Notebook on a nanobody against DNA polymerase III subunit delta from Paracoccaceae

Target, DNA polymerase III subunit delta from Paracoccaceae (possibly one domain of it), numbered from the first residue shown: MTLSHPGLATLRRPGLLMQAARHGLAHYRRARLLPRLLGGETRPERALPRLIEAEARLEETRLRGDAAYSIPAHVEMLVALLAEARLAAGRPVG

Starting nanobody, numbered straight along the chain rather than by an antibody scheme: EVQLVESGGGLVQAGESLRLSCAASGSISNFYNVGWYRQPPGKQREGVAAIILELGIEYAESVKGRFAISKANAKNTVYLQMNSLRPEDTAVYYCKVVSTSGSYWGQGTQVTVSS

Here is the predicted structure of the unmutated complex.
Amino acid sequence: MTLSHPGLATLRRPGLLMQAARHGLAHYRRARLLPRLLGGETRPERALPRLIEAEARLEETRLRGDAAYSIPAHVEMLVALLAEARLAAGRPVG
Amino acid sequence: EVQLVESGGGLVQAGESLRLSCAASGSISNFYNVGWYRQPPGKQREGVAAIILELGIEYAESVKGRFAISKANAKNTVYLQMNSLRPEDTAVYYCKVVSTSGSYWGQGTQVTVSS
């Protein structure tokens, strides 16, 4: 990884894919989805790195045109990733 | 391992402004989240503002319109601009980052707002 600024990461995915993921956040069910995606429940700060890694592998299949690539599966992974990022931030309250 | 250094705290009068800085150092891959938290005297630590991966900026309701979180053009530094400060903003302010290796907290900087 070569960053001039080791700062906030971005995913650079198609806008429609990200828009679908953002809309899916309202229906995210952590206890239902994370075990299927990660094989076990983890704390938000630990789940997020694993989701980022898994999502990157899905992105690779999208880019190479893999026949097994699934848009719904990719959206589902992105929903979990974004939701866990929010949870890892400890959601500001006031 | 990431080390965070906050600065910019101090004593100010109500209505004044302060700018907090959080400089990150050490070896890290990427931040996924960065945020500011505060612990008022005798109370639990609470979230103030955060920049969240792909979701953007979120603020506590009590600071919306008065505080602004930003990231410097310079490397590895996060700011919290605090305007129109009130006595109830008195707290120790902490920065937090989340990376692939875990969550990291700074040591905190005291902000005291007198009336």

Every structure and every binding outcome described here was computed, and none was measured in an experiment.

The first variant carried L55→N + K96→V, one mutation in CDR2 and one in CDR3. It came out behind the starting design in the prediction, so the start remained the current lead. In the lead, the binder's L55 packed against the target's L25, L82 and R86, while the side chain of K96 hydrogen-bonded to the backbone of the target's A88. With both changed, the model no longer gave a placement it could stand behind. Polar asparagine is probably a poor substitute for leucine beside L25 and L82, and valine cannot make the lysine's hydrogen bond. The pair does not show which loss mattered more.

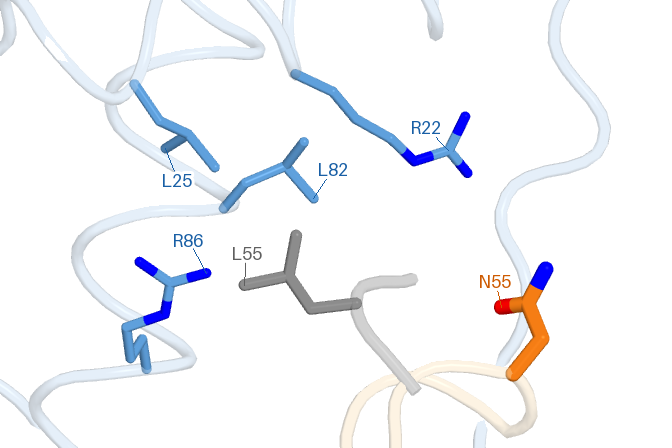
Close-up of L55→N, laid onto the earlier design's pose, with the old side chain gray, the new one orange and the target's R22, L25, L82 and R86 blue. These views use one predicted model apiece and draw its polar contacts as dashes; some don't hold up in repeat predictions, and the text doesn't count them.

Next came E54→D + S99→L, again pairing CDR2 with CDR3. This variant was less likely to bind, by the model, and was not carried forward. The binder's E54 had been busy: its side chain formed a salt bridge with the target's R22, hydrogen-bonded to the backbone of L11 and lay against L11, M18 and L82, while its own backbone bonded to R22. S99 had only grazed the target's P49. The new pair left no trustworthy pose. Aspartate keeps the negative charge but is shorter, so it may not have reached all these partners; the part played by leucine at 99 stayed unknown.

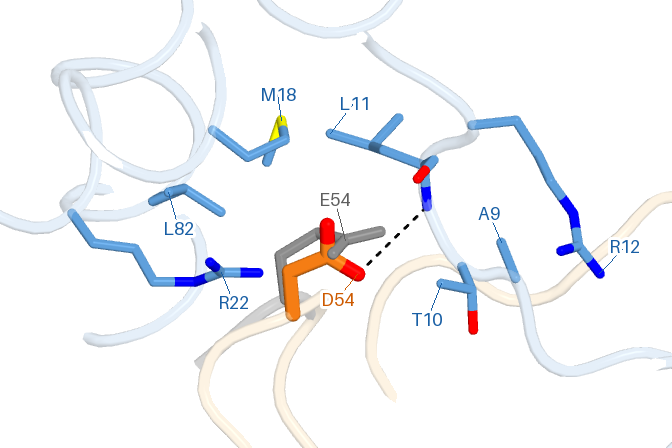
Close-up of E54→D near the target's A9, T10, L11, R12, M18, R22 and L82.

F31→V + I52→T followed, in CDR1 and CDR2. The modelled interaction became far weaker, and the current lead was still the starting nanobody. There, F31 had rested on the target's G7 and L8 while its backbone exchanged hydrogen bonds with G7 and A9, and I52 had packed on A85, R86 and A89. Neither set of contacts could be placed reliably in the variant. Both mutations trimmed nonpolar bulk, and threonine also brought in a polar group, so a loss of greasy contact is a reasonable inference for the pair, though not for either alone.

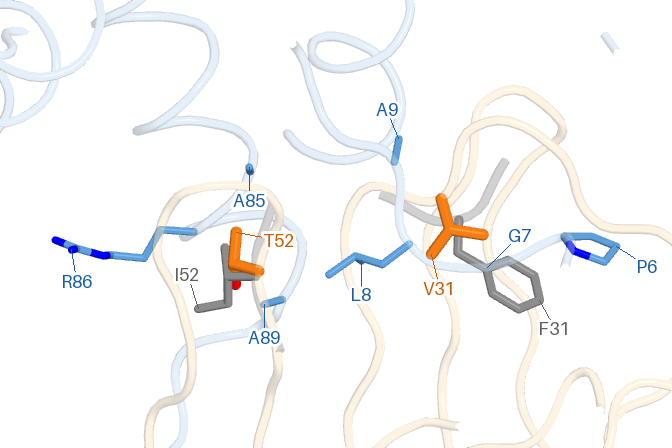
Close-up of F31→V and I52→T, laid onto the earlier design's pose, near the target's P6, G7, L8, A9, A85, R86 and A89.

A single CDR3 mutation, T100→R, was then tried. Predicted affinity increased, and this variant became the current lead. T100 had hardly met the target, brushing P49; R100 lay near I52 and A56 instead, still only lightly. Elsewhere, the binder's N30 gained a hydrogen bond from its side chain to the backbone of the target's G7 and packed on that residue, while F31 gave up its packing there. The longer side chain may simply reach more of the target's helical surface, but the contacts were too slight to account for the gain with any certainty.

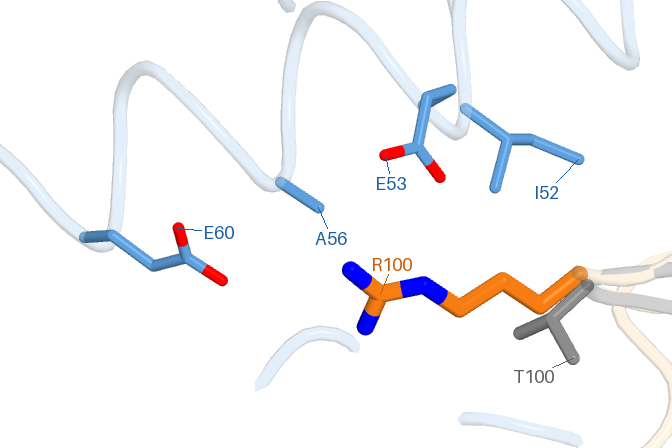
Close-up of T100→R, with the old binder laid onto the new pose, near the target's I52, E53, A56 and E60.

With R100 in place, E58→W was tested alone in CDR2. The prediction hardly moved, and the lead kept its glutamate. E58 had formed a salt bridge with the target's R86; W58 lost that and lay on A89 and G90. The pose shifted as well: N30 left G7 and A9 for L11, F31 packed on L8, and Y32 picked up L81. A broad aromatic surface over A89 and G90 seems to have made up for the lost charge pair, leaving the computed balance about even.

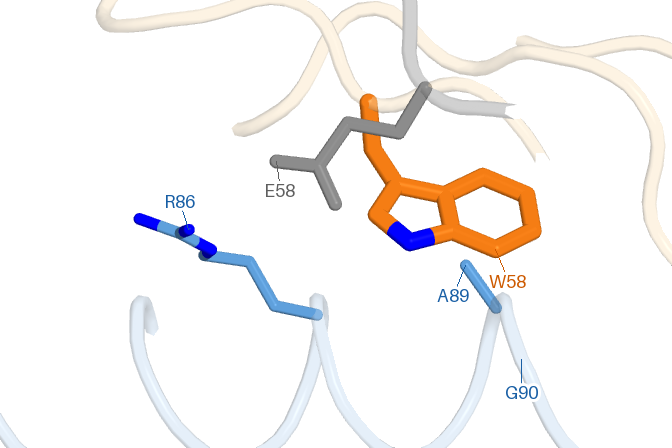
Close-up of E58→W near the target's R86, A89 and G90.

The glutamates at both 54 and 58 were changed in the next variant, E54→R + E58→Q. It was predicted to bind far worse, and the lead did not change. In that lead, the side chain of E54 still paired with the target's R22 and hydrogen-bonded to the backbone of L11, and E58 still paired with R86. No dependable pose survived the double change. Arginine at 54 would set positive charge against the positive R22, which is likely to be unfavorable, and neutral glutamine cannot form a salt bridge with R86. The two effects were not separated.

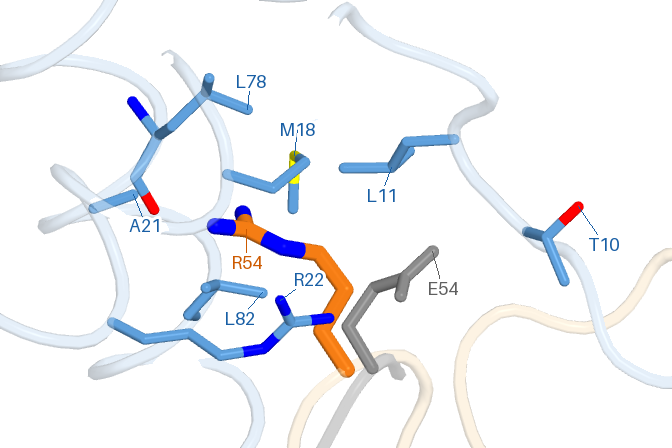
Close-up of E54→R, laid onto the earlier design's pose, near the target's T10, L11, M18, A21, R22, L78 and L82.

R100→M returned to CDR3. By the model it was level with the current lead, which therefore kept R100. The arginine had only skimmed the target's I52 and A56, whereas M100 packed properly on I52. Against that, N30 lost its hydrogen bond and packing at G7, and L53 no longer packed on L81. Methionine is also long but uncharged, so its equal standing suggests that the arginine's charge was not essential here.

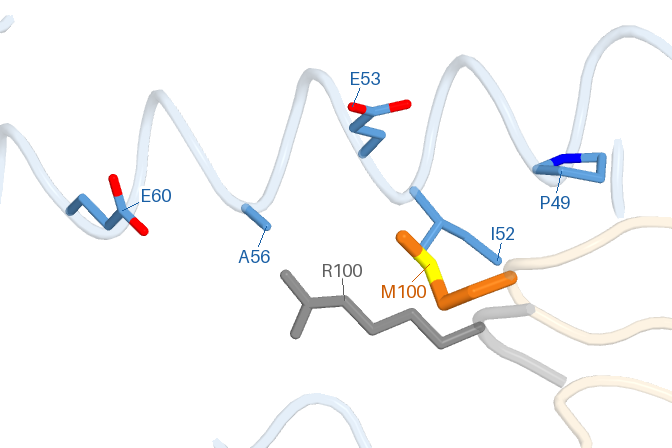
Close-up of R100→M near the target's P49, I52, E53, A56 and E60.

At the tip of CDR2, L53→I was a small change from one nonpolar side chain to another of the same size. The variant came out ahead in the prediction and became the current lead. L53 had packed on the target's A9, L11 and L81; I53 kept A9 and L11 and exchanged L81 for T10. The pose moved with it: Y32 now covered L81, and the backbone of E54 formed hydrogen bonds with the backbone of A9, while N30 lost its contacts with G7 and A9. The different shape of isoleucine may suit the target's loop at 9–11 better, a modest inference from one swap.

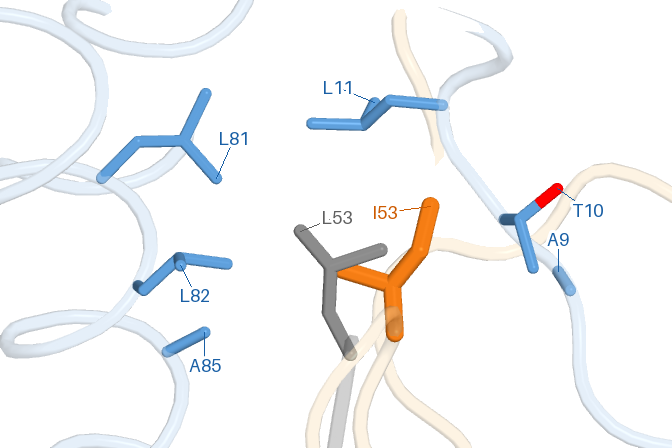
Close-up of L53→I near the target's A9, T10, L11, L81, L82 and A85.

G56→A + S99→A put alanine at two positions, in CDR2 and CDR3. A large predicted loss followed, and the lead with I53 was retained. Neither original residue had done much at the interface: G56 lay close to the target's L8, and S99 close to I52. In the variant, A56 sat near L11 and L82 instead, A99 had no lasting contact, and the nanobody adopted a different pose. Such light contacts do not explain so large a drop, nor does the pair reveal which alanine caused it.

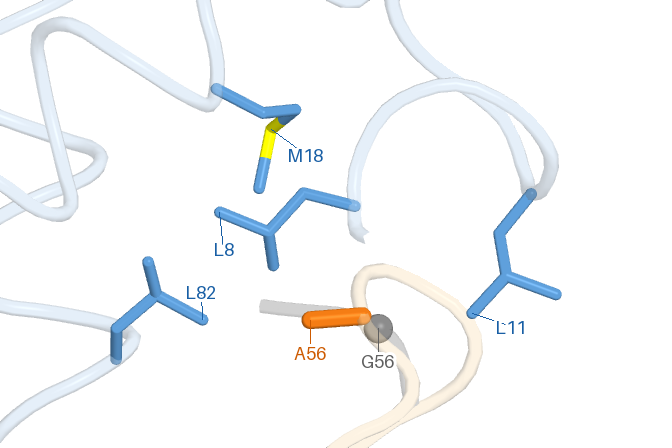
Close-up of G56→A, with the old binder laid onto the new pose, near the target's L8, L11, M18 and L82.

F31→Y + E58→W combined a CDR1 mutation with the tryptophan tested earlier. This variant was more likely to bind, by the model, and replaced the current lead. Y31 stayed where F31 had been, just touching the target's A9. W58 again gave up the salt bridge with R86 to lie on A89 and G90, and the framework residue Y37 lost its packing on A89. The aromatic contact at 58 may have helped, but it had made no difference alone in an earlier lead, and the new tyrosine showed no clear gain in contact. The improvement belongs to the pair.

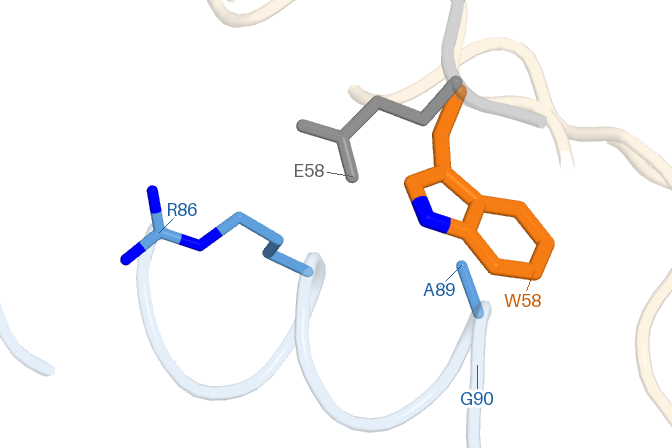
Close-up of E58→W near the target's R86, A89 and G90.

G56→L then placed a large side chain where the lead had none. The modelled interaction weakened greatly, and the lead kept its glycine. L56 did gain packing on the target's L82, and I53 moved onto L81 and L82. In exchange, I53 left A9 and T10, and the backbone hydrogen bonds between E54 and A9 disappeared. The likely reading is that the added bulk pushed CDR2 away from its favored position, costing more than the new greasy contact returned.

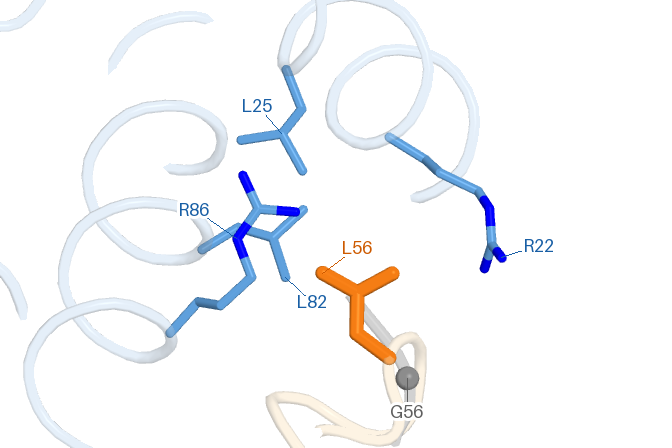
Close-up of G56→L, with the old binder laid onto the new pose, near the target's R22, L25, L82 and R86.

Y32→L + I57→H changed CDR1 and CDR2 together. Predicted affinity decreased sharply, and the variant was set aside. Y32 had spanned the target's L11, I52 and L81; L32 held only I52. At 57, isoleucine had lain near H5, and histidine lay near M1 instead. The framework residue K71 gained a side-chain hydrogen bond to the backbone of G7, evidently not enough to compensate. Leucine is nonpolar but smaller than tyrosine and lacks its ring, which fits the lost coverage, though the histidine may have contributed.

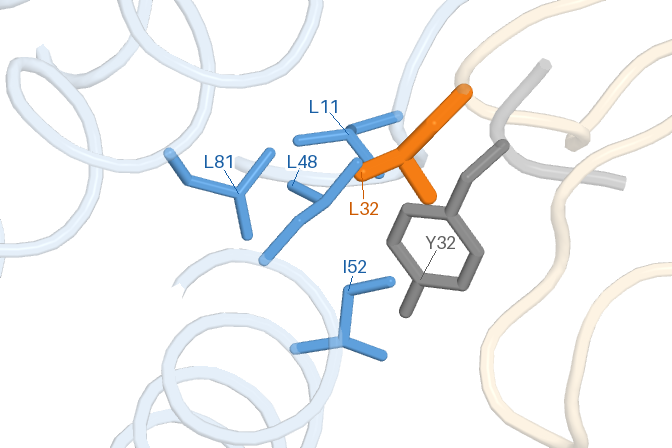
Close-up of Y32→L near the target's L11, L48, I52 and L81.

In I53→T + S99→A, the recently gained isoleucine was replaced along with a CDR3 serine. The model predicted a large loss, so I53 and S99 both stayed in the lead. I53 had been packed against the target's A9, T10 and L11, while S99 merely neared I52. The variant had no reliable pose. Threonine is smaller and more polar than isoleucine, so weaker nonpolar packing is a plausible cause, but alanine at 99 was present here too and its share is unknown.

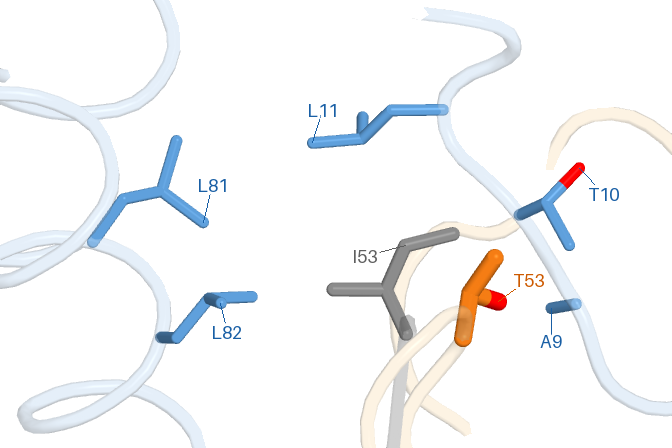
Close-up of I53→T, laid onto the earlier design's pose, near the target's A9, T10, L11, L81 and L82.

N33→S + L55→Q tested CDR1 and CDR2. It fell far behind the current lead in the prediction and was dropped. N33 had used its side chain to hydrogen-bond to the backbone of the target's A85, also packing on that residue, and L55 had lain among L25, L82 and R86. Neither arrangement could be modelled with confidence afterwards. Serine is shorter than asparagine, and glutamine sets a polar group beside leucines; either could have hurt, and the pair leaves the blame shared.

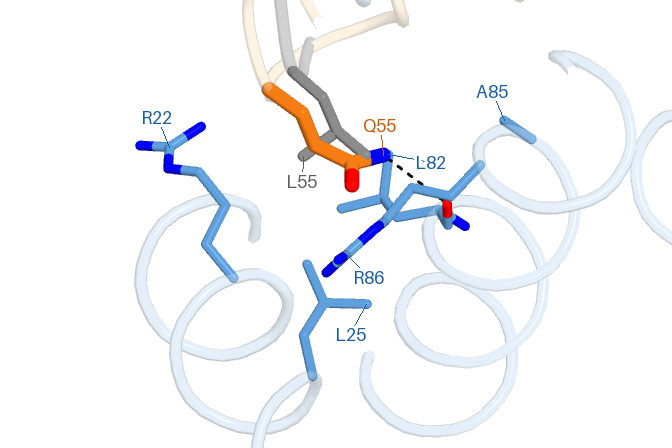
Close-up of L55→Q near the target's R22, L25, L82, A85 and R86.

I57→P + S99→L came next, in CDR2 and CDR3. The result was a predicted gain, and this variant became the current lead. P57 packed on the target's H5, which I57 had only approached; L99 stayed at the edge of I52, much as S99 had. Y31, though unchanged, gained side-chain hydrogen bonds to the backbones of G7 and A9 and packing on L8. Proline's rigidity may have helped to hold CDR2 in a useful shape, but the gain cannot be divided between the two mutations.

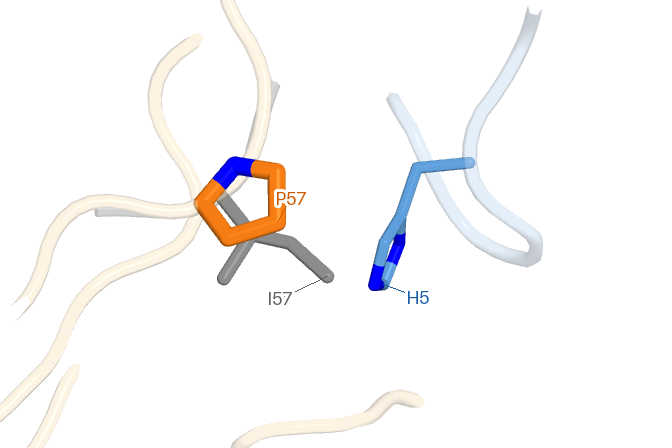
Close-up of I57→P near the target's H5.

Y31→N + L55→Y altered two residues that now had well-defined contacts. The variant was much less likely to bind, by the model, and the lead was unchanged. Y31 had been hydrogen-bonded to the backbones of the target's G7 and A9 and packed on L8 and A9; L55 had again filled the space by L25, L82 and R86. The variant lost any convincing pose. Asparagine has no aromatic ring to cover L8 and A9, and tyrosine is bulkier than leucine, so either position might have been responsible.

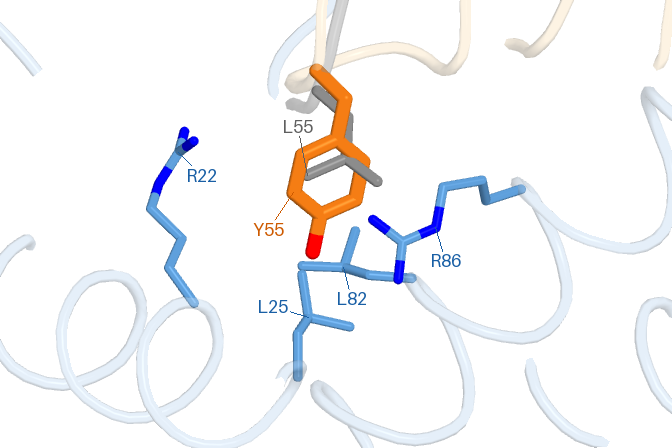
Close-up of L55→Y, laid onto the earlier design's pose, near the target's R22, L25, L82 and R86.

Y31→F removed only the tyrosine's hydroxyl. Predicted binding was essentially unchanged, and the lead kept Y31. F31 lost the side-chain hydrogen bonds to G7 and A9 and the packing on L8, but still packed on the target's A9, while R100 gained packing on A56. The hydroxyl's hydrogen bonds therefore seem dispensable in the model, with the aromatic ring, common to both residues, perhaps doing more of the work.

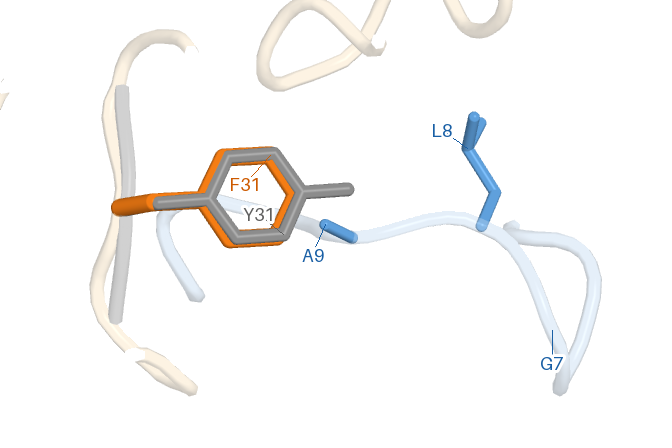
Close-up of Y31→F near the target's G7, L8 and A9.

The best design overall was the variant that had introduced P57 and L99. It differs from the start by F31→Y, L53→I, I57→P, E58→W, S99→L and T100→R, and its predicted advantage over the start is large.

Best nanobody: EVQLVESGGGLVQAGESLRLSCAASGSISNYYNVGWYRQPPGKQREGVAAIIIELGPWYAESVKGRFAISKANAKNTVYLQMNSLRPEDTAVYYCKVVLRSGSYWGQGTQVTVSS

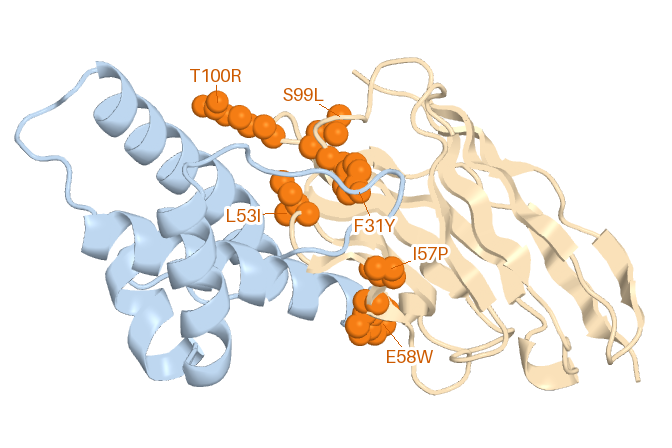
The whole complex, with the target pale blue, the nanobody pale orange and the side chains that differ from the start shown as orange spheres.

What the predictions favor for this target is a nonpolar and aromatic surface, with a few well-placed polar contacts. The center is CDR2. Position 55 seems to want leucine against the target's L25, L82 and R86: asparagine, glutamine and tyrosine all appeared in losing variants, though always beside a second mutation. Position 53 favors isoleucine over leucine against A9, T10 and L11, and threonine is a doubtful choice. Position 54 favors glutamate, which meets R22 and the backbone of L11; shortening it or reversing its charge accompanied losses, again in pairs. Glycine is the safe choice at 56, since leucine alone was costly.

Around that center, position 58 accepts either glutamate, paired with R86, or tryptophan, lying on A89 and G90. An aromatic residue is favored at 31, where phenylalanine and tyrosine were equivalent in the last comparison. Tyrosine at 32, asparagine at 33 and isoleucine at 52 are best kept, though each was tested only alongside another change. The same caution covers lysine at 96 and proline at 57. A long side chain suits position 100: arginine improved on threonine, and methionine matched it, even though the best model shows R100 in a salt bridge with the target's E53. Position 99 remains unsettled, because leucine appeared in one losing pair and one winning pair, and alanine only in losing ones. The framework residues Y37, Q44, R45 and W105 also touch the target's end, at V93 or G94, but were never varied, so keeping them is prudent rather than proven.